A minibinder against a GNAT family acetyltransferase

The target was a GNAT family acetyltransferase from Eubacteriales, possibly a single domain of the protein. Its binding site comprised an exposed strand, the neighbouring loops and a helical face bearing both hydrophobic and charged side chains.

Target sequence: MDFFTGYYTDVEPEAALVVEAEGKVAGYLLGCTDAALHRRYQLRLLARALLPVCHGFCRGIYGPPAFRFFRWLFWRGWREMPGVPAGGAHFHFNILKRWRDAAVTRLLVESYLELLRREHPGIKVVWGQMETFGARRSQSLFKRLGWEFYDQVKLSKYRYLFNSPPPEHLKKLAAGEVYLTTIYRELW

Starting binder, 63 residues: MIIISPYYDDDDDDDVVVYFRFYYDKNGKKPVPVYTFVSRKKGRERVFTIRSLPSYRELLRRR

Predicted structure:
């Protein structure tokens, strides 16, 4: 569902970065420098989705699983968002597994910080969010890069992904031991 | 939402050479940086390029 990424690609494409390797996309970073505009955009998208969803309920198109999903989203899904620094820029990134290493991650993030310093000098803080297994292991790279912990929340959504015993490498994901962590860094 | 694999850090003090390039966008209004870097890991060289999304879209249009 591109509703969650559409702001970054359509409203602030200049704050989005692409990593290429061997002529192919290896990863990306999606930045937001205007939190108020992002919020208004997402609220507008939600409002536009409201009529089709309400219409579907009125006509009985949705079954019990869909109703449970929307109920979960309404009561719990929005609560699984950790706090973030006020007034800052933020980013999301992903690197395809075959291209992941600390050097690529470091350079991608530093490129975004350089963009912020160059194009948005009034921004004092930047934050990002990552899903981690346990509170401290996934933070060590960003801690070495000068990022600090802000807040985290335990995620429950991955417990709903498995109807059978998960593969061994996914056991922590299935057990709900995943955290969504906000990290931040001050800018000059 | 963050789409980040639970990736662990490795010892990544490999040889990395970073090159900066500038070019103007298609309208010629301002320079747009392109970062190219070469990473050597296990004796293999891997070349990565980081550019803005508009710069990447322009590259795909092959103008």
């Amino acid at each position: 569902m591109d509703f969650f990424t559409g702001y970054y690609t359509d409203v602030e494409p200049e704050a989005a970065l692409v990593v290429e390797a061997e002529g192919k996309v290896a990863g990306y970073l999606l930045g937001c420098t205007d939190a108020a505009l992002h919020r208004r955009y997402q609220l507008r998208l939600l409002a536009r989705a409201l009529l089709p969803v309400c219409h579907g309920f009125c006509r009985g198109i949705y079954g019990p699983p869909a109703f449970r999903f929307f109920r979960w989203l309404f009561w719990r899904g929005w609560r699984e968002m950790p706090g973030v620094p006020a007034g800052g820029a933020h980013f999301h990134f992903n690197i395809l597994k075959r291209w992941r290493d600390a050097a690529v991650t470091r350079l991608l993030v530093e490129s975004y910080l350089e963009l912020l310093r160059r194009e948005h000098p009034g921004i004092k803080v930047v934050w990002g969010q990552m899903e981690t297994f346990g509170a401290r292991r996934s933070q060590s790279l960003f801690k070495r890069l000068g990022w600090e912990f802000y807040d985290q929340v335990k995620l429950s959504k991955y417990r709903y992904l498995f109807n059978s015993p998960p593969p061994e490498h996914l056991k922590k994901l299935a057990a709900g031991e995943v955290y969504l962590t906000t990290i931040y860094r001050e800018l000059w | 939402m963050i789409i980040i694999s639970p990736y662990y850090d490795d010892d990544d003090d490999d040889d990395v050479v970073v090159y900066f390039r500038f070019y103007y966008d298609k309208n010629g209004k301002k320079p747009v940086p392109v970062y190219t870097f070469v990473s050597r890991k296990k004796g293999r060289e891997r070349v990565f390029t980081i550019r803005s999304l508009p710069s990447y879209r322009e590259l795909l249009r092959r103008r």

None of the binders was made or assayed, and all structures and binding effects are computed predictions.

At the outset, the binder's fourth strand paired with the target's exposed strand through backbone hydrogen bonds, while its third strand lay against the helical face. Each step made replacements in the baseline, the best design up to that point.

Step 1. Ile2Arg with Lys41Tyr was set against the starting baseline, and the predicted advantage went to the variant. Tyr41, on the third strand, packed against target Asp101, which lysine had only grazed, while position 2 remained peripheral. Binder Arg21 also gained a salt bridge to target Glu114, though binder Val18 left target Leu107. Neither replacement could be credited alone, and both were carried forward.

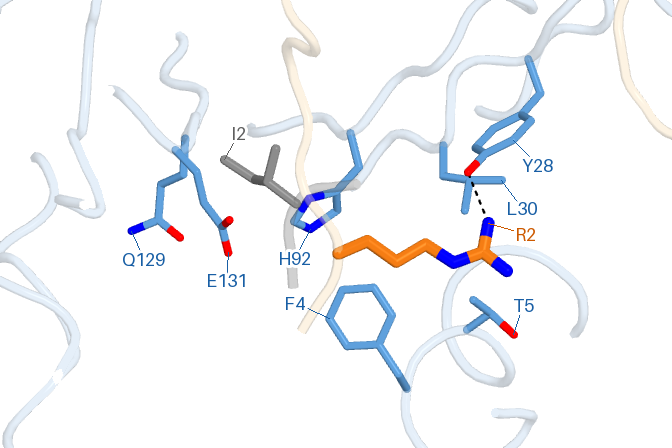
Ile2Arg near target Phe4 and His92, with the old side chain in gray, the new one in orange and target residues in blue. Each close-up shows one of several predicted models, with close polar atoms joined by dashes; the discussion ignores those that don't recur across predictions.

Step 2. The binder with Tyr8Arg, Asp12Gly, Asp15Glu and Val47Leu was predicted to underperform the baseline. Tyr8, on the first strand, had packed against target Arg100, whereas arginine found no lasting partner and the binder shifted. Placing like charges near each other may have contributed. The other three positions made little or no contact before or after.

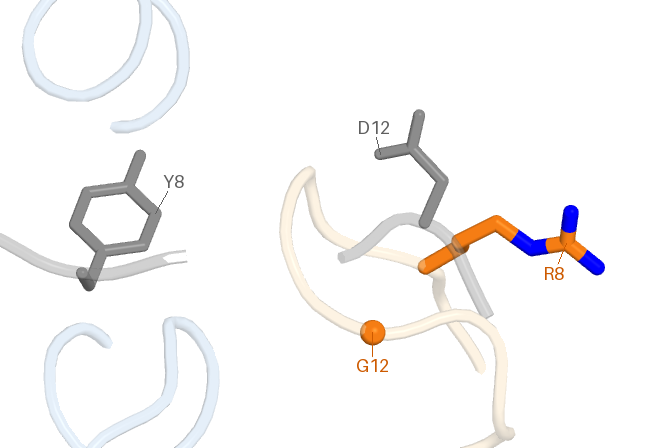
Tyr8Arg and Asp12Gly, with the old binder superposed on the new pose and no target residue near enough to draw.

Step 3. The Arg51Pro variant was expected to lose a great deal of affinity. Arg51, on the fourth strand, had formed a backbone hydrogen bond with target Val18 and a salt bridge with target Glu20. With proline, the complex could not be modelled reliably. Proline lacks an amide hydrogen and constrains the backbone, so it probably disrupted the strand pairing.

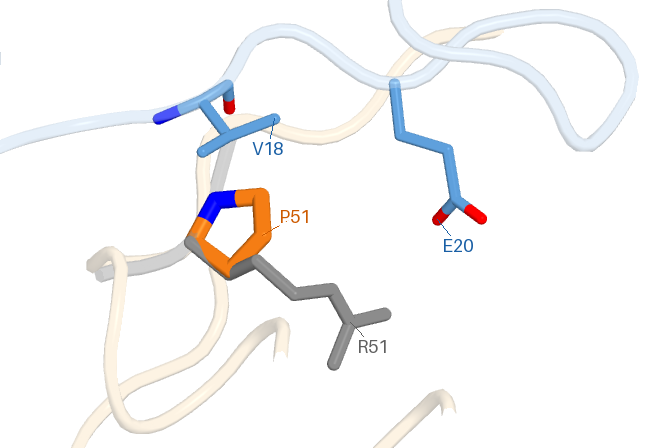
Arg51Pro beside target Val18 and Glu20.

Step 4. Pro31Leu with Phe37Leu seemed to do nothing for predicted binding. On the third strand, Leu37 reached target Ala103, Val104 and Leu107, where phenylalanine in this baseline had engaged only Leu107; Leu31 merely brushed target Arg118. Broader packing may have been offset by loss of the Arg21 salt bridge and of Tyr41's contact with target Asp101. The baseline stood.

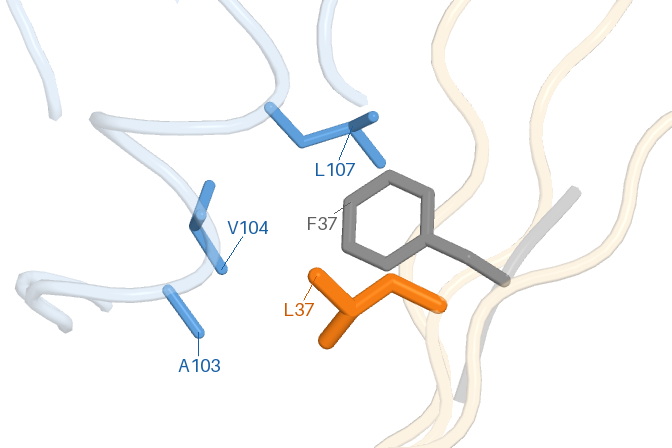
Phe37Leu beside target Ala103, Val104 and Leu107.

Step 5. The variant with Tyr24Leu, Arg51Ser and Ser52Thr was a weaker predicted binder than the baseline. Ser51 kept the backbone bond but gave up the salt bridge to target Glu20, which binder Arg63 now engaged. Thr52 packed against target Leu17, and position 24 stayed out of contact. Binder Pro33 and Tyr35 lost their respective interactions with target Arg118 and Glu114, suggesting a looser hold on the helix.

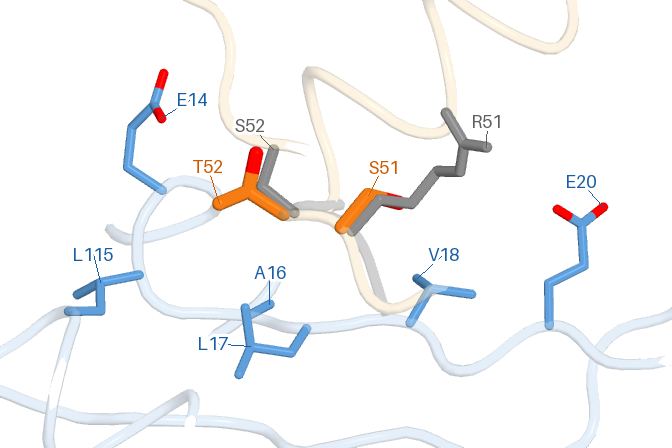
Arg51Ser and Ser52Thr near target Leu17, Val18 and Glu20.

Step 6. Next came Ser5Arg, Val17Ile, Tyr19Glu and Tyr41Lys, which together hurt predicted binding. The pose moved, and binder positions 5, 19 and 41 lost their packing against target Met130, Leu107 and Asp101, respectively. Ile17 made no stable contact. Offering a carboxylate in place of an aromatic ring to hydrophobic Leu107 was one plausible cost.

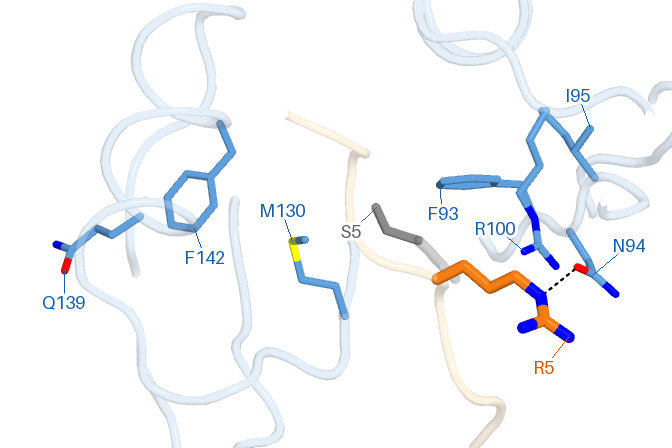
Ser5Arg near target Phe93 and Met130.

Step 7. Ile4Val against the baseline was a predicted tie. In the binder's N-terminal loop, isoleucine had lightly touched target Phe93 and Gln129, while valine settled against target Gln129, Met130 and Glu131. This closer packing brought no evident benefit, and valine was not retained.

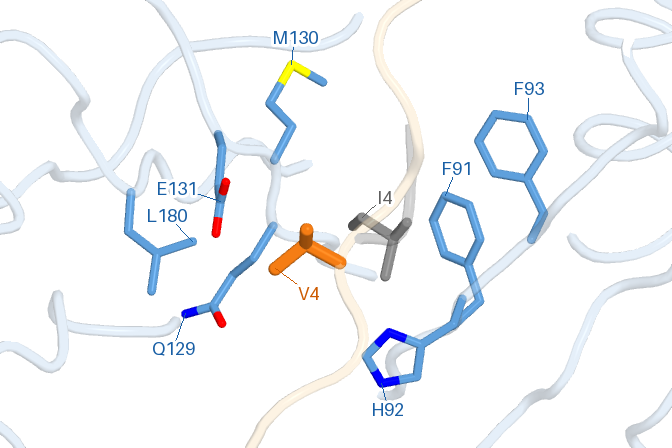
Ile4Val near target Phe93, Gln129, Met130 and Glu131.

Step 8. The binder with Thr49Tyr fell short of the baseline in predicted binding. Its backbone bond to target Glu20 survived, but in the binder's helix Tyr56 lost its packing against Glu20 and Arg57 its hydrogen bond to the backbone of target Thr9. The bulky ring may have unsettled the helix, whereas small, β-branched threonine suited the paired strand.

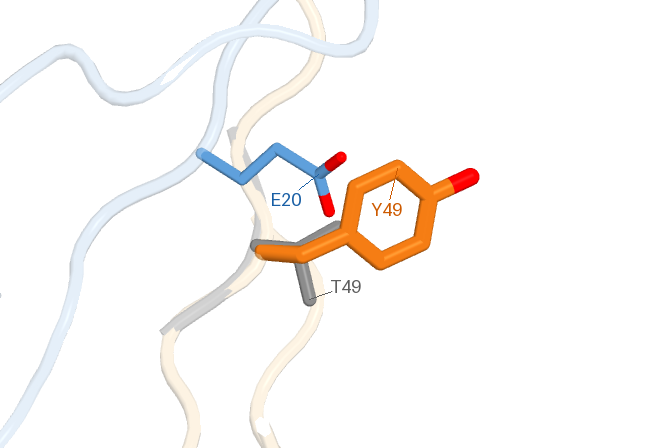
Thr49Tyr beside target Glu20.

Step 9. The variant with Arg21Gln, Phe37Tyr, Ile50Leu and Tyr56Lys was expected to lose affinity sharply, and no dependable binding arrangement emerged. Ile50 had nestled among target Leu17, Val19, Leu107 and Leu108; Tyr56 had covered target Val18, Glu20 and Val25; Phe37 had met target Leu107; and Arg21 had paired with target Glu114. Disturbing several hydrophobic contacts and a salt bridge at once was probably too much, although no single cause could be identified.

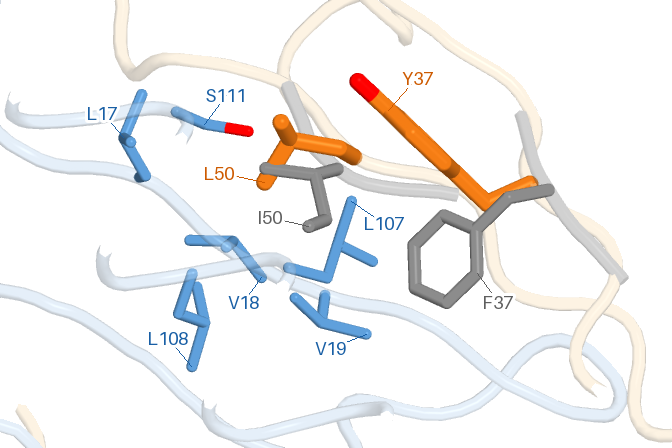
Ile50Leu and Phe37Tyr near target Leu17, Val19, Leu107 and Leu108.

Step 10. Ser5Leu, Lys26Asn, Arg46Asn and Arg51Asn together seemed to weaken predicted binding. On the fourth strand, the asparagines preserved packing against target Trp99 and the backbone bond to target Val18, but neutral amides could not replace the salt bridges to target Asp101 and Glu20. The binder shifted, Leu5 lost serine's contact with target Met130, and position 26 remained unengaged.

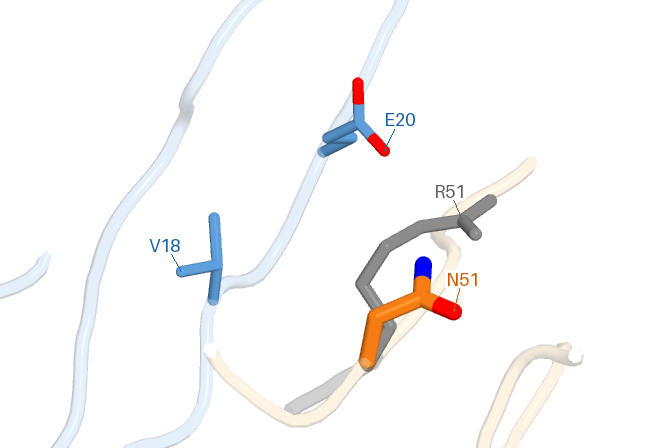
Arg51Asn beside target Val18 and Glu20.

Step 11. The variant with Asp9Lys, Phe37Leu, Tyr41Lys and Ser52Thr was a stronger predicted binder than the baseline. In a shifted pose, Leu37 spanned target Ala103, Val104 and Leu107, Lys41 formed a salt bridge with target Asp101, and Thr52 packed against target Leu17; Lys9 had no steady partner. Binder Val18 and Tyr35 also closed on Leu107. Polar links to target Glu114 were lost, and binder Arg63 took over from Arg51 at target Glu20. Three of these replacements had appeared in unsuccessful variants, so context evidently mattered. All four entered the baseline.

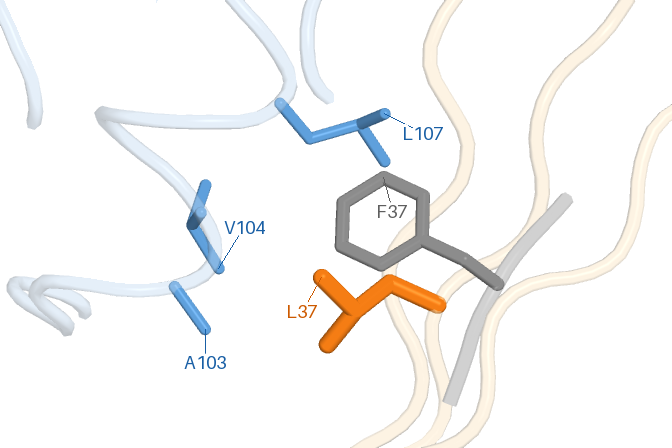
Phe37Leu beside target Ala103, Val104 and Leu107.

Step 12. Tyr24Leu with Arg51Val came next, and it hurt predicted binding. Val51 kept the backbone bond to target Val18, and Leu24 stayed clear of the target. Binder Val18 left target Leu107, but binder Val17, Tyr19 and Arg21 gained interactions with the helical face, so the contacts did not readily explain the decline.

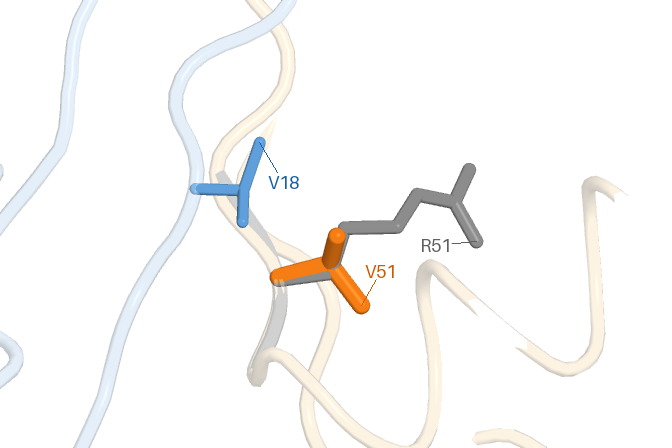
Arg51Val beside target Val18.

Step 13. Ile4Val, tried on the newer baseline, again gave a predicted tie. Neither side chain held a lasting contact with the target, suggesting that this loop position contributed little. Isoleucine stayed.

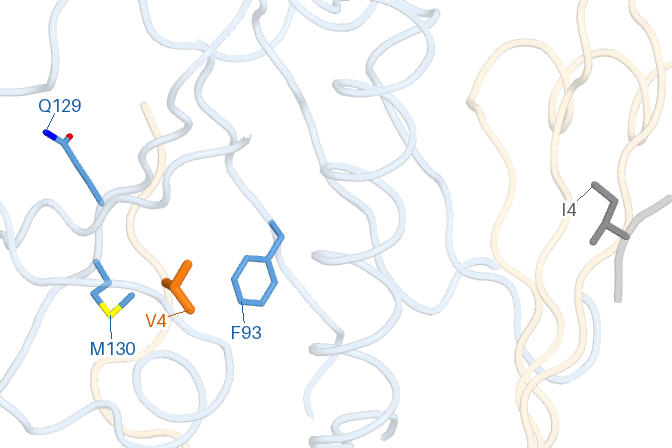
Ile4Val near target Phe93, Gln129 and Met130, with the old binder superposed on the new pose.

Step 14. The binder with Arg46Glu and Leu53Gln was predicted to underperform the baseline badly, and it could not be placed with confidence. Arg46 had packed against target Trp99 and hydrogen-bonded to the backbone of target Arg98. Leu53, in the binder's helix, had rested among target Thr9, Pro13, Ala16 and Val18. Reversing a charge near target Asp101 and putting an amide into a largely nonpolar niche could each have been costly.

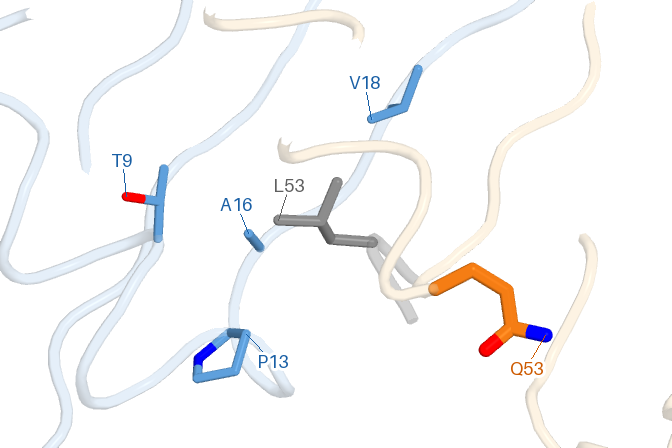
Leu53Gln among target Thr9, Pro13, Ala16 and Val18.

Step 15. The variant with Leu37Val, Lys41Leu, Arg51Tyr and Pro54Val was expected to lose affinity. The shorter Val37 reached only target Leu107, and uncharged Leu41 forfeited the salt bridge to target Asp101. The pose shifted, and binder Ile50 left target Val19. These losses apparently outweighed Tyr51's new packing against target Glu20, while Val54 preserved proline's contacts with target Pro13 and Glu14.

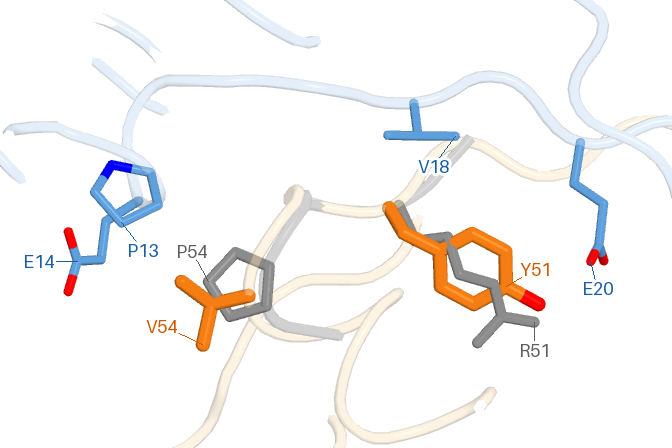
Arg51Tyr and Pro54Val near target Pro13, Glu14, Val18 and Glu20.

Step 16. Phe20Val seemed to help predicted binding. Neither residue at this second-strand position made steady contact with the target, so the interface offered no explanation. Valine's preference for strands may have benefited the binder's own fold. The replacement was kept.

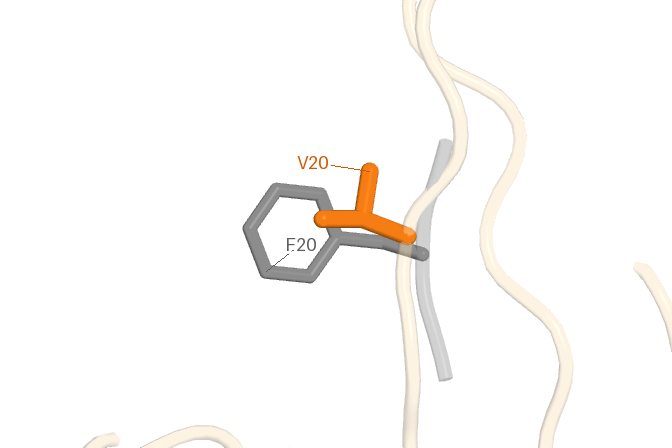
Phe20Val, with no target residue near enough to draw.

Step 17. The variant with Asp10Tyr, Tyr24Leu and Arg51Met was a stronger predicted binder than the baseline. On the first strand, position 10 exchanged a salt bridge with target Arg106 for aromatic packing against target Leu107. Met51 maintained the backbone bond, and Leu24 remained out of contact. Binder Leu53 and Tyr56 gained packing against target Val18 and Glu20, respectively, although Ile50 left target Leu17. Further burial of Leu107 was a plausible, though unisolated, benefit. All three were retained.

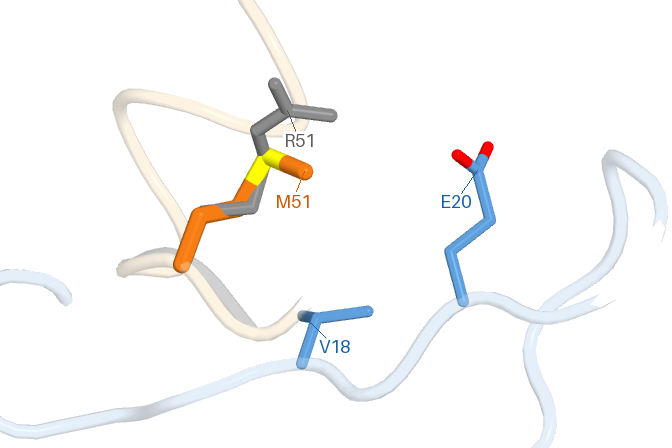
Arg51Met beside target Val18 and Glu20.

The design from step 17 was the best overall, with a confidently modelled interface and predicted binding far better than at the start.

Final binder: MRIISPYYKYDDDDDVVVYVRFYLDKNGKKPVPVYTLVSRKKGRERVFTIMTLPSYRELLRRR

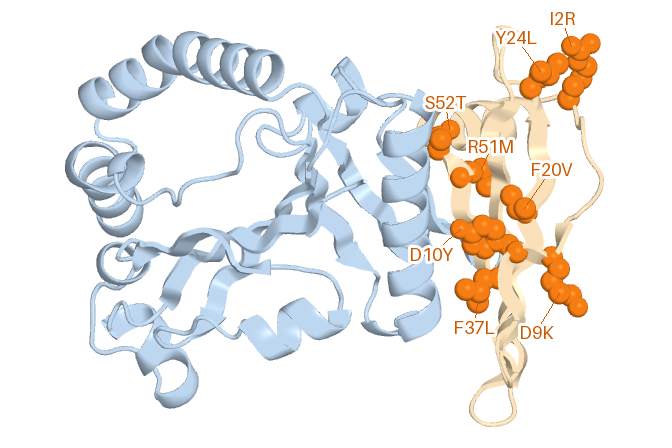
The final complex, with the target in pale blue, the binder in pale orange and side chains that differ from the start as orange spheres.

For this target, the predictions favored an intact paired strand, with binder positions 49 and 51 bonding to the backbones of target Glu20 and Val18. Threonine was preferred to tyrosine at 49. Position 51 accommodated arginine or methionine, and its salt bridge was dispensable. Hydrophobic side chains carried much of the rest: binder Phe48 and Ile50 between the target's strand and helical face, Tyr10, Val18, Tyr35 and Leu37 around target Leu107, and Leu53 and Tyr56 over the start of the target's strand and its surroundings.

At the rim, the favored design placed Arg46 against target Trp99 and the Arg98 backbone, and offered Lys41, Lys30 and Arg63 to target Asp101, Glu119 and Glu20, respectively. The clearest thing to avoid was proline at 51. Combined replacements also argued, less specifically, against polar residues at 53 and 56, removing the positive charge at 46, and shortening Leu37.